# Mutating a nanobody against an AlpA family protein

The target was a bacterial AlpA family phage regulatory protein. The binding site combined its strands with a helix and the tail at its C-terminus.

Target sequence: MRNRLLRSAVMDQRTPYKRERRRELEKLGLHPPRIMLSARCAVWLEQEVDRWQAALAAGCNESEVRELVGRMVAEREQGKTSA

Starting nanobody: QVQLQESGGGLVQAGGSLRLSCAASGNIYSFIRMGWYRQAPGKEREFVAGIDAVGSTSYADSVKGRFTISRDNAKNTVYLQMNSLKPEDTAVYYCAVMAILDEEELEYSTYWGQGTQVTVSS

Every structure and binding outcome here came from computation, not experiment. Numbering is sequential along each chain, rather than by an antibody scheme.

Initially, the binder's CDR3 loop paired backbones with target Asn3 and Leu5, CDR1 and CDR2 lay against target Leu37 and its neighbours, and framework Tyr37 met the tail. Each trial mutated the parent, the best nanobody so far, and was compared with it.

## Trial 1: I32N and L106I

With I32N and L106I, the predicted change was neutral, so the parent stayed. In CDR1, Asn32 traded packing against target Leu5 and Leu37 for a hydrogen bond to the target's Met36 backbone. In CDR3, Ile106 kept its backbone bond with target Leu5 but lost leucine's packing there and against Arg7. New contacts elsewhere may have compensated.

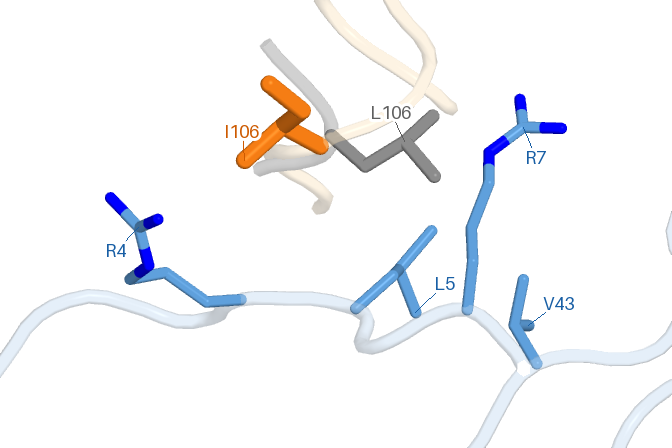
L106I beside target Arg4, Leu5, Arg7 and Val43, with the old side chain gray, the new one orange and target residues blue. Only one of the repeated predictions is pictured each time, with dashes for its possible hydrogen bonds; only those that persist from model to model count as bonds in the text.

## Trial 2: S30R and S58K

Introduced into the parent, S30R and S58K produced a predicted gain in binding, and both were kept. Neither serine had touched the target steadily. Arg30 in CDR1 hydrogen-bonded to the backbone of target Leu37, while Lys58 in CDR2 formed a salt bridge with target Glu77. Longer side chains plausibly reached partners that serine could not, though neither was tried alone.

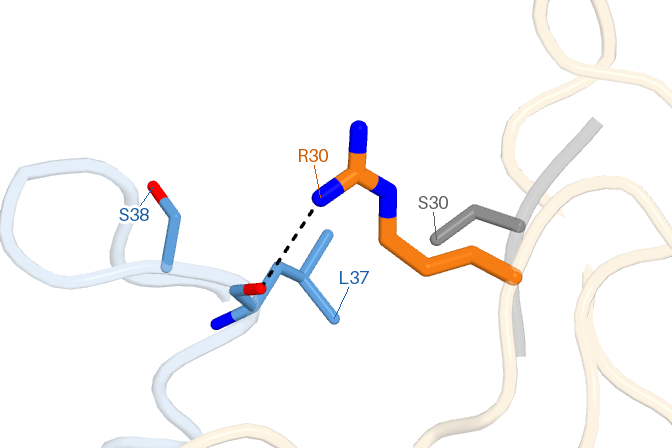
S30R with target Leu37 and Ser38.

## Trial 3: E105T

The E105T variant was predicted to be an improved binder and became the parent. In CDR3, Glu105 had formed a salt bridge with target Arg2, whereas threonine only grazed target Arg4. Binder Arg30 gained packing against target Leu37, and binder Trp112 against target Gly79. The benefit may have been indirect, since the mutated residue itself lost contact.

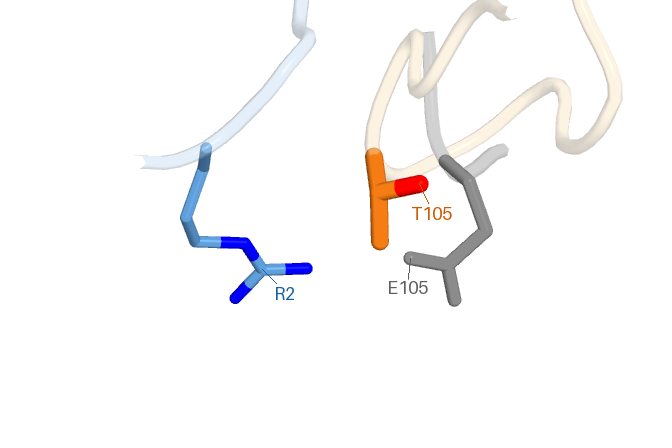
E105T with target Arg2.

## Trial 4: Y29F, E107D and T110N

For Y29F, E107D and T110N, predicted binding was far lower, and the parent stayed. Tyr29 in CDR1 had made no steady contact. In CDR3, Glu107 had brushed target Asn3 and Arg4, and Thr110 the tail. The variant could not be placed reliably, and those sparse contacts did not explain the drop.

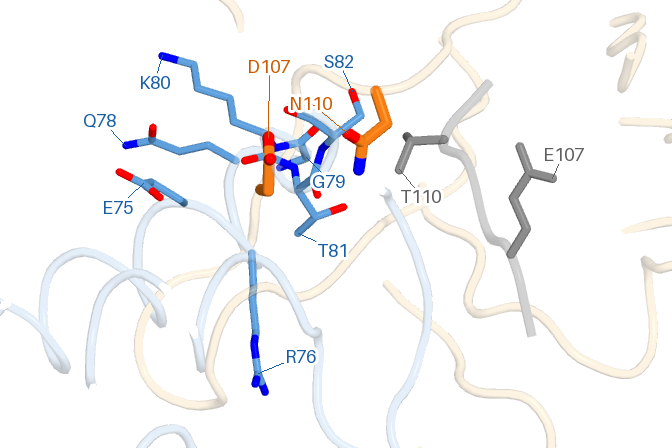
T110N and E107D laid onto the parent's pose, with target residues including Arg76, Gly79, Thr81 and Ser82.

## Trial 5: V54W and T110Y

V54W and T110Y were a large predicted setback and were discarded. Val54 in CDR2 had rested against target Met36 and Ser38. Tryptophan bonded to the target's Met36 backbone and covered Leu37 through Ala39, while Tyr110 leaned on target Thr81. However, binder Ile32 and Ala53 lost hydrophobic contacts, suggesting that the added bulk disturbed the surrounding fit.

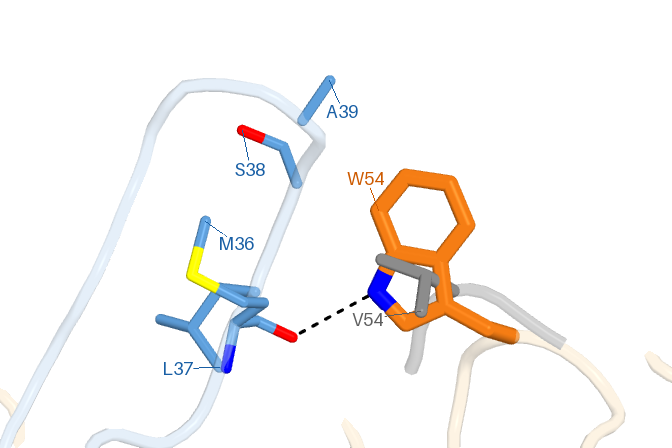
V54W with target Met36, Leu37, Ser38 and Ala39.

## Trial 6: I32R, Y108W and T110S

Together, I32R, Y108W and T110S produced a predicted loss in binding, leaving the parent unchanged. Arg32 lost isoleucine's contact with target Leu5 and brought positive charge near target Arg76, a possible source of repulsion. Trp108 in CDR3 preserved tyrosine's packing but not its bond to the target's Thr81 backbone. Ser110 made no steady contact.

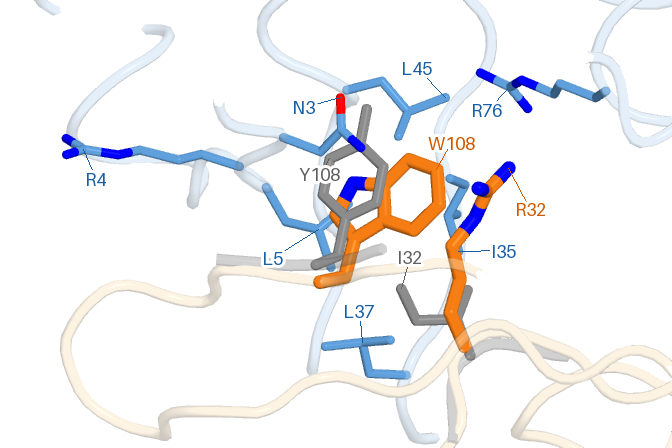
Y108W and I32R with target residues including Leu5, Ile35, Leu45 and Arg76.

## Trial 7: I100T, L106E and Y108L

The variant carrying I100T, L106E and Y108L was predicted to be severely impaired and was dropped. All three original CDR3 side chains had packed against target Leu5, with Ile100 also reaching target Leu37 and Tyr108 target Leu45. No dependable binding arrangement emerged. Polar, charged and smaller replacements probably suited this hydrophobic patch poorly.

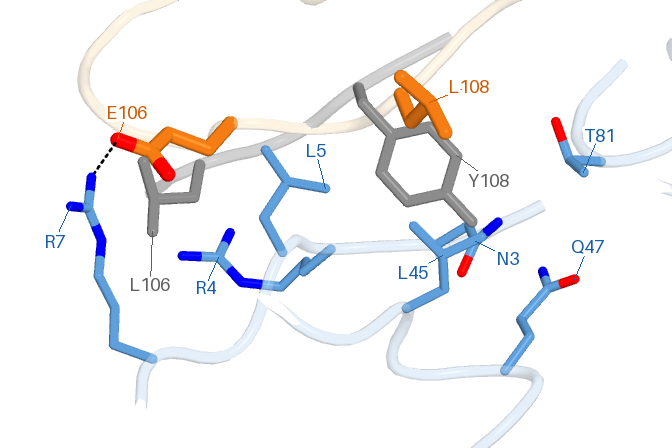
Y108L and L106E with target residues including Asn3, Leu5, Arg7 and Leu45.

## Trial 8: R33Q, M98L and Y108N

For R33Q, M98L and Y108N, predicted binding fell sharply, so the parent remained. Arg33 in CDR1 had bonded to the backbone of target Arg76, while Met98 in CDR3 and Tyr108 had both contacted target Leu45. The variant's position was uncertain. Small, polar asparagine seemed a poor substitute for an aromatic ring, but the mutations could not be judged separately.

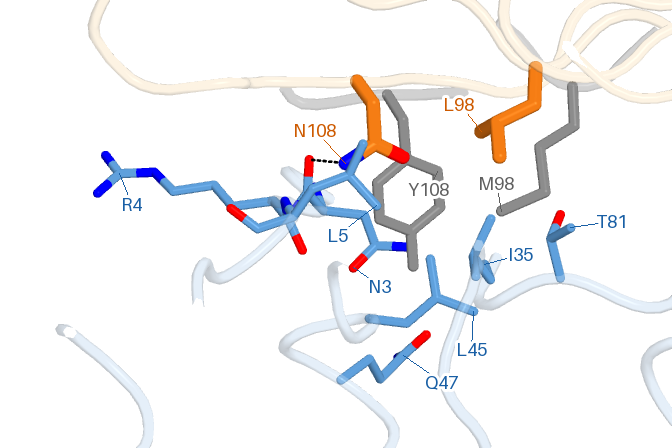
Y108N and M98L with target residues including Leu5, Ile35, Leu45 and Thr81.

## Trial 9: A53F and Y108G

A53F and Y108G amounted to a major predicted setback and were not kept. Ala53 in CDR2 had fitted against target Leu37, which phenylalanine merely skimmed. Gly108 retained the backbone bond with target Asn3 but lost all of tyrosine's packing, and the binder shifted. Backbone pairing apparently could not preserve the fit by itself.

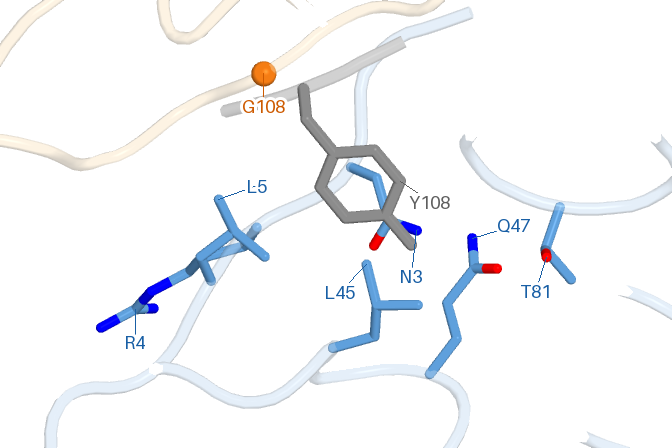
Y108G with target residues including Asn3, Arg4, Leu5 and Leu45.

## Trial 10: R33W and M98W

Placed in the parent, R33W and M98W produced a large predicted loss in binding and were set aside. Trp33 gave up arginine's backbone bond and packing with target Arg76, and found no steady partner. Trp98 added target Arg76 and Thr81 to methionine's contact with Leu45. Neither that wider coverage nor removing a like charge was enough, perhaps because the rings fitted poorly.

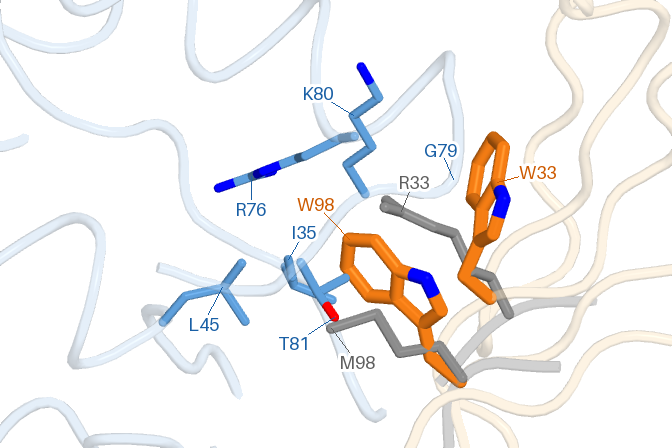
M98W and R33W with target residues including Ile35, Leu45, Arg76 and Thr81.

## Trial 11: I32L, R33Q and Y108L

The I32L, R33Q and Y108L variant was predicted to be a much poorer binder, and the parent stayed. Ile32 had packed against target Leu5 and Ile35, but the new contacts could not be modelled confidently. R33Q and Y108L had each appeared in an earlier steep decline, casting suspicion on both without isolating either.

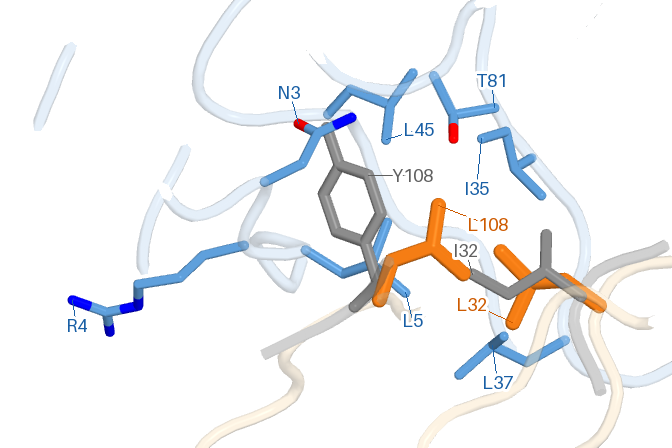
Y108L and I32L with target residues including Leu5, Ile35, Leu37 and Leu45.

## Trial 12: I28N, E107D and T110N

For I28N, E107D and T110N, predicted binding was higher, and all were carried forward. Where the old side chains had made only glancing contact, Asp107 formed a salt bridge with target Arg4, and Asn110 hydrogen-bonded to the backbones of target Thr81 and Ala83. Position 28 in CDR1 had no steady contact before or after.

Trial 4 had made the same CDR3 mutations in the same parent, with Y29F instead of I28N. The opposite outcomes suggested an indirect influence of CDR1, which the contacts did not explain.

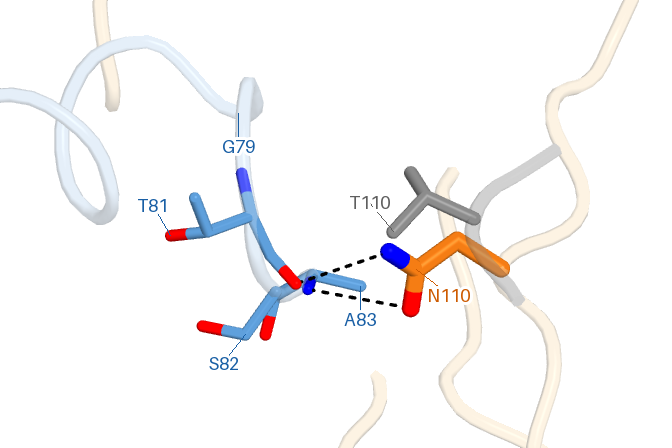
T110N with target Gly79, Thr81, Ser82 and Ala83.

## Trial 13: N110Q

N110Q was a predicted setback, so asparagine stayed. Glutamine carries the same amide one carbon farther out, yet it lost the bonds to target Thr81 and Ala83 and only brushed the tail. Binder Arg33 and Tyr37 also lost bonds to target Ser82. This single mutation suggested that the amide's reach mattered.

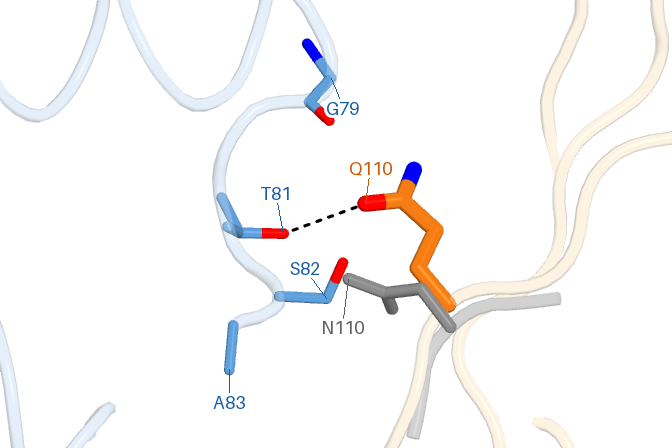
N110Q with target Gly79, Thr81, Ser82 and Ala83.

## Trial 14: D52F and Y108F

Introduced together, D52F and Y108F produced a predicted gain in binding and gave the new parent. Asp52 in CDR2 had grazed target Met36, whereas Phe52 made no steady contact. Phe108 kept tyrosine's packing and backbone pairing, losing the bond to target Thr81, so the hydroxyl appeared dispensable. Binder Arg33 and Glu104 gained bonds to target Ala83 and Arg7, respectively, while binder Lys58 lost its salt bridge. Neither mutation could be credited alone.

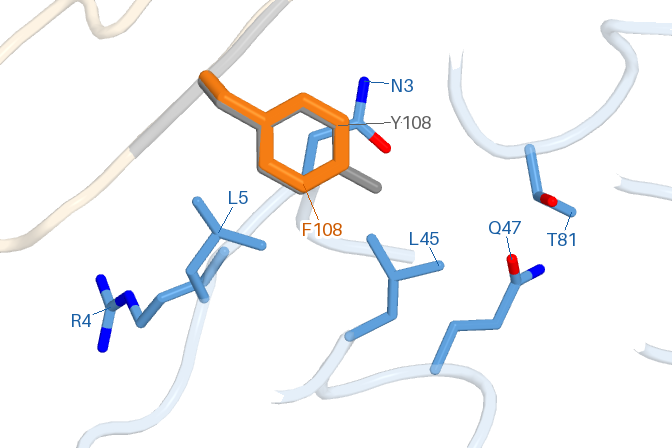
Y108F with target residues including Asn3, Leu5, Leu45 and Thr81.

## Trial 15: T105F and D107E

The T105F and D107E variant was predicted to be greatly impaired and was discarded. Phe105, like threonine, hardly met the target. Glu107 lost aspartate's salt bridge with target Arg4, and binder Arg30 lost its hold on target Leu37. The longer acid may have misplaced its charge, though phenylalanine could also have disturbed the loop.

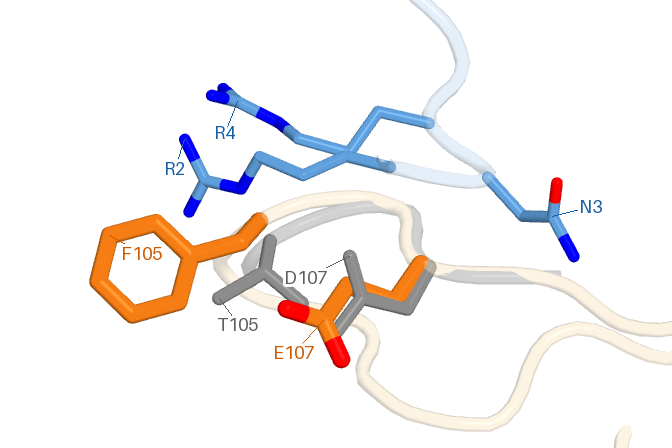
D107E and T105F with target Arg2, Asn3 and Arg4.

## Trial 16: V97T and L106S

For V97T and L106S, predicted binding was much lower, and the parent stayed. Position 97 in CDR3 only skimmed target Ala83 in either form. Ser106 kept the backbone bond and packing with target Leu5 but lost leucine's contacts with target Arg7 and Leu37. Serine was probably too small to span them, although V97T may have contributed.

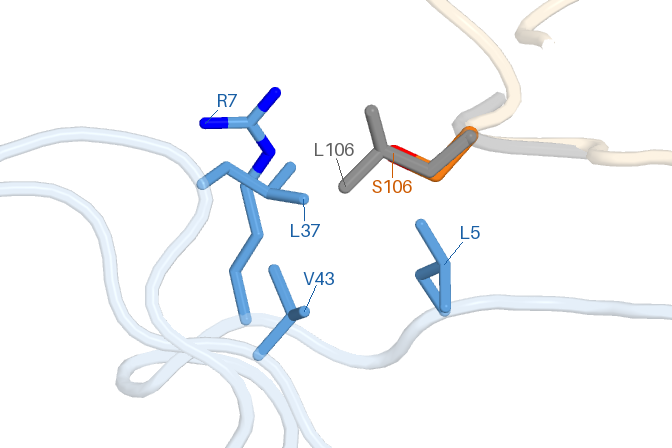
L106S with target Leu5, Arg7, Leu37 and Val43.

## The final design

The best design came from trial 14 and carried I28N, S30R, D52F, S58K, E105T, E107D, Y108F and T110N. Its interface was modelled confidently, and its predicted binding far exceeded the starting nanobody's.

Final sequence: QVQLQESGGGLVQAGGSLRLSCAASGNNYRFIRMGWYRQAPGKEREFVAGIFAVGSTKYADSVKGRFTISRDNAKNTVYLQMNSLKPEDTAVYYCAVMAILDEETLDFSNYWGQGTQVTVSS

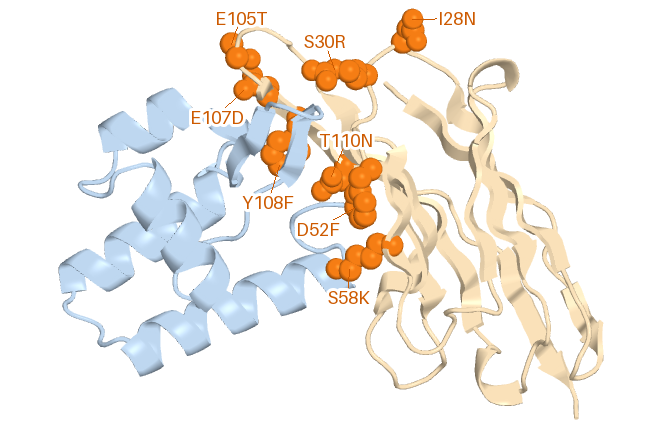
The whole final complex, with the target pale blue, the binder pale orange and side chains that differ from the start as orange spheres.

## What this target wants from a binder

The predictions favored backbone pairing with target Asn3 and Leu5, supported by a sizeable aliphatic side chain at binder position 106 and an aromatic ring at 108. Binder Ile32, Ala53, Met98 and Ile100 completed the hydrophobic cover over target Leu5 and Leu37.

Around that patch, they favored polar groups of suitable reach: binder Arg30 at the target's Leu37 backbone, Asp107 opposite target Arg4, and Arg33 and Asn110 along the tail, which binder Tyr37 also contacted.

They disfavored glutamate at 105 and glutamine at 110, each compared through a single mutation. Less certainly, because mutations came in groups, they argued against losing the ring at 108, small or charged residues at 106, arginine at 32, and bulky aromatics at 33, 53, 54 or 98.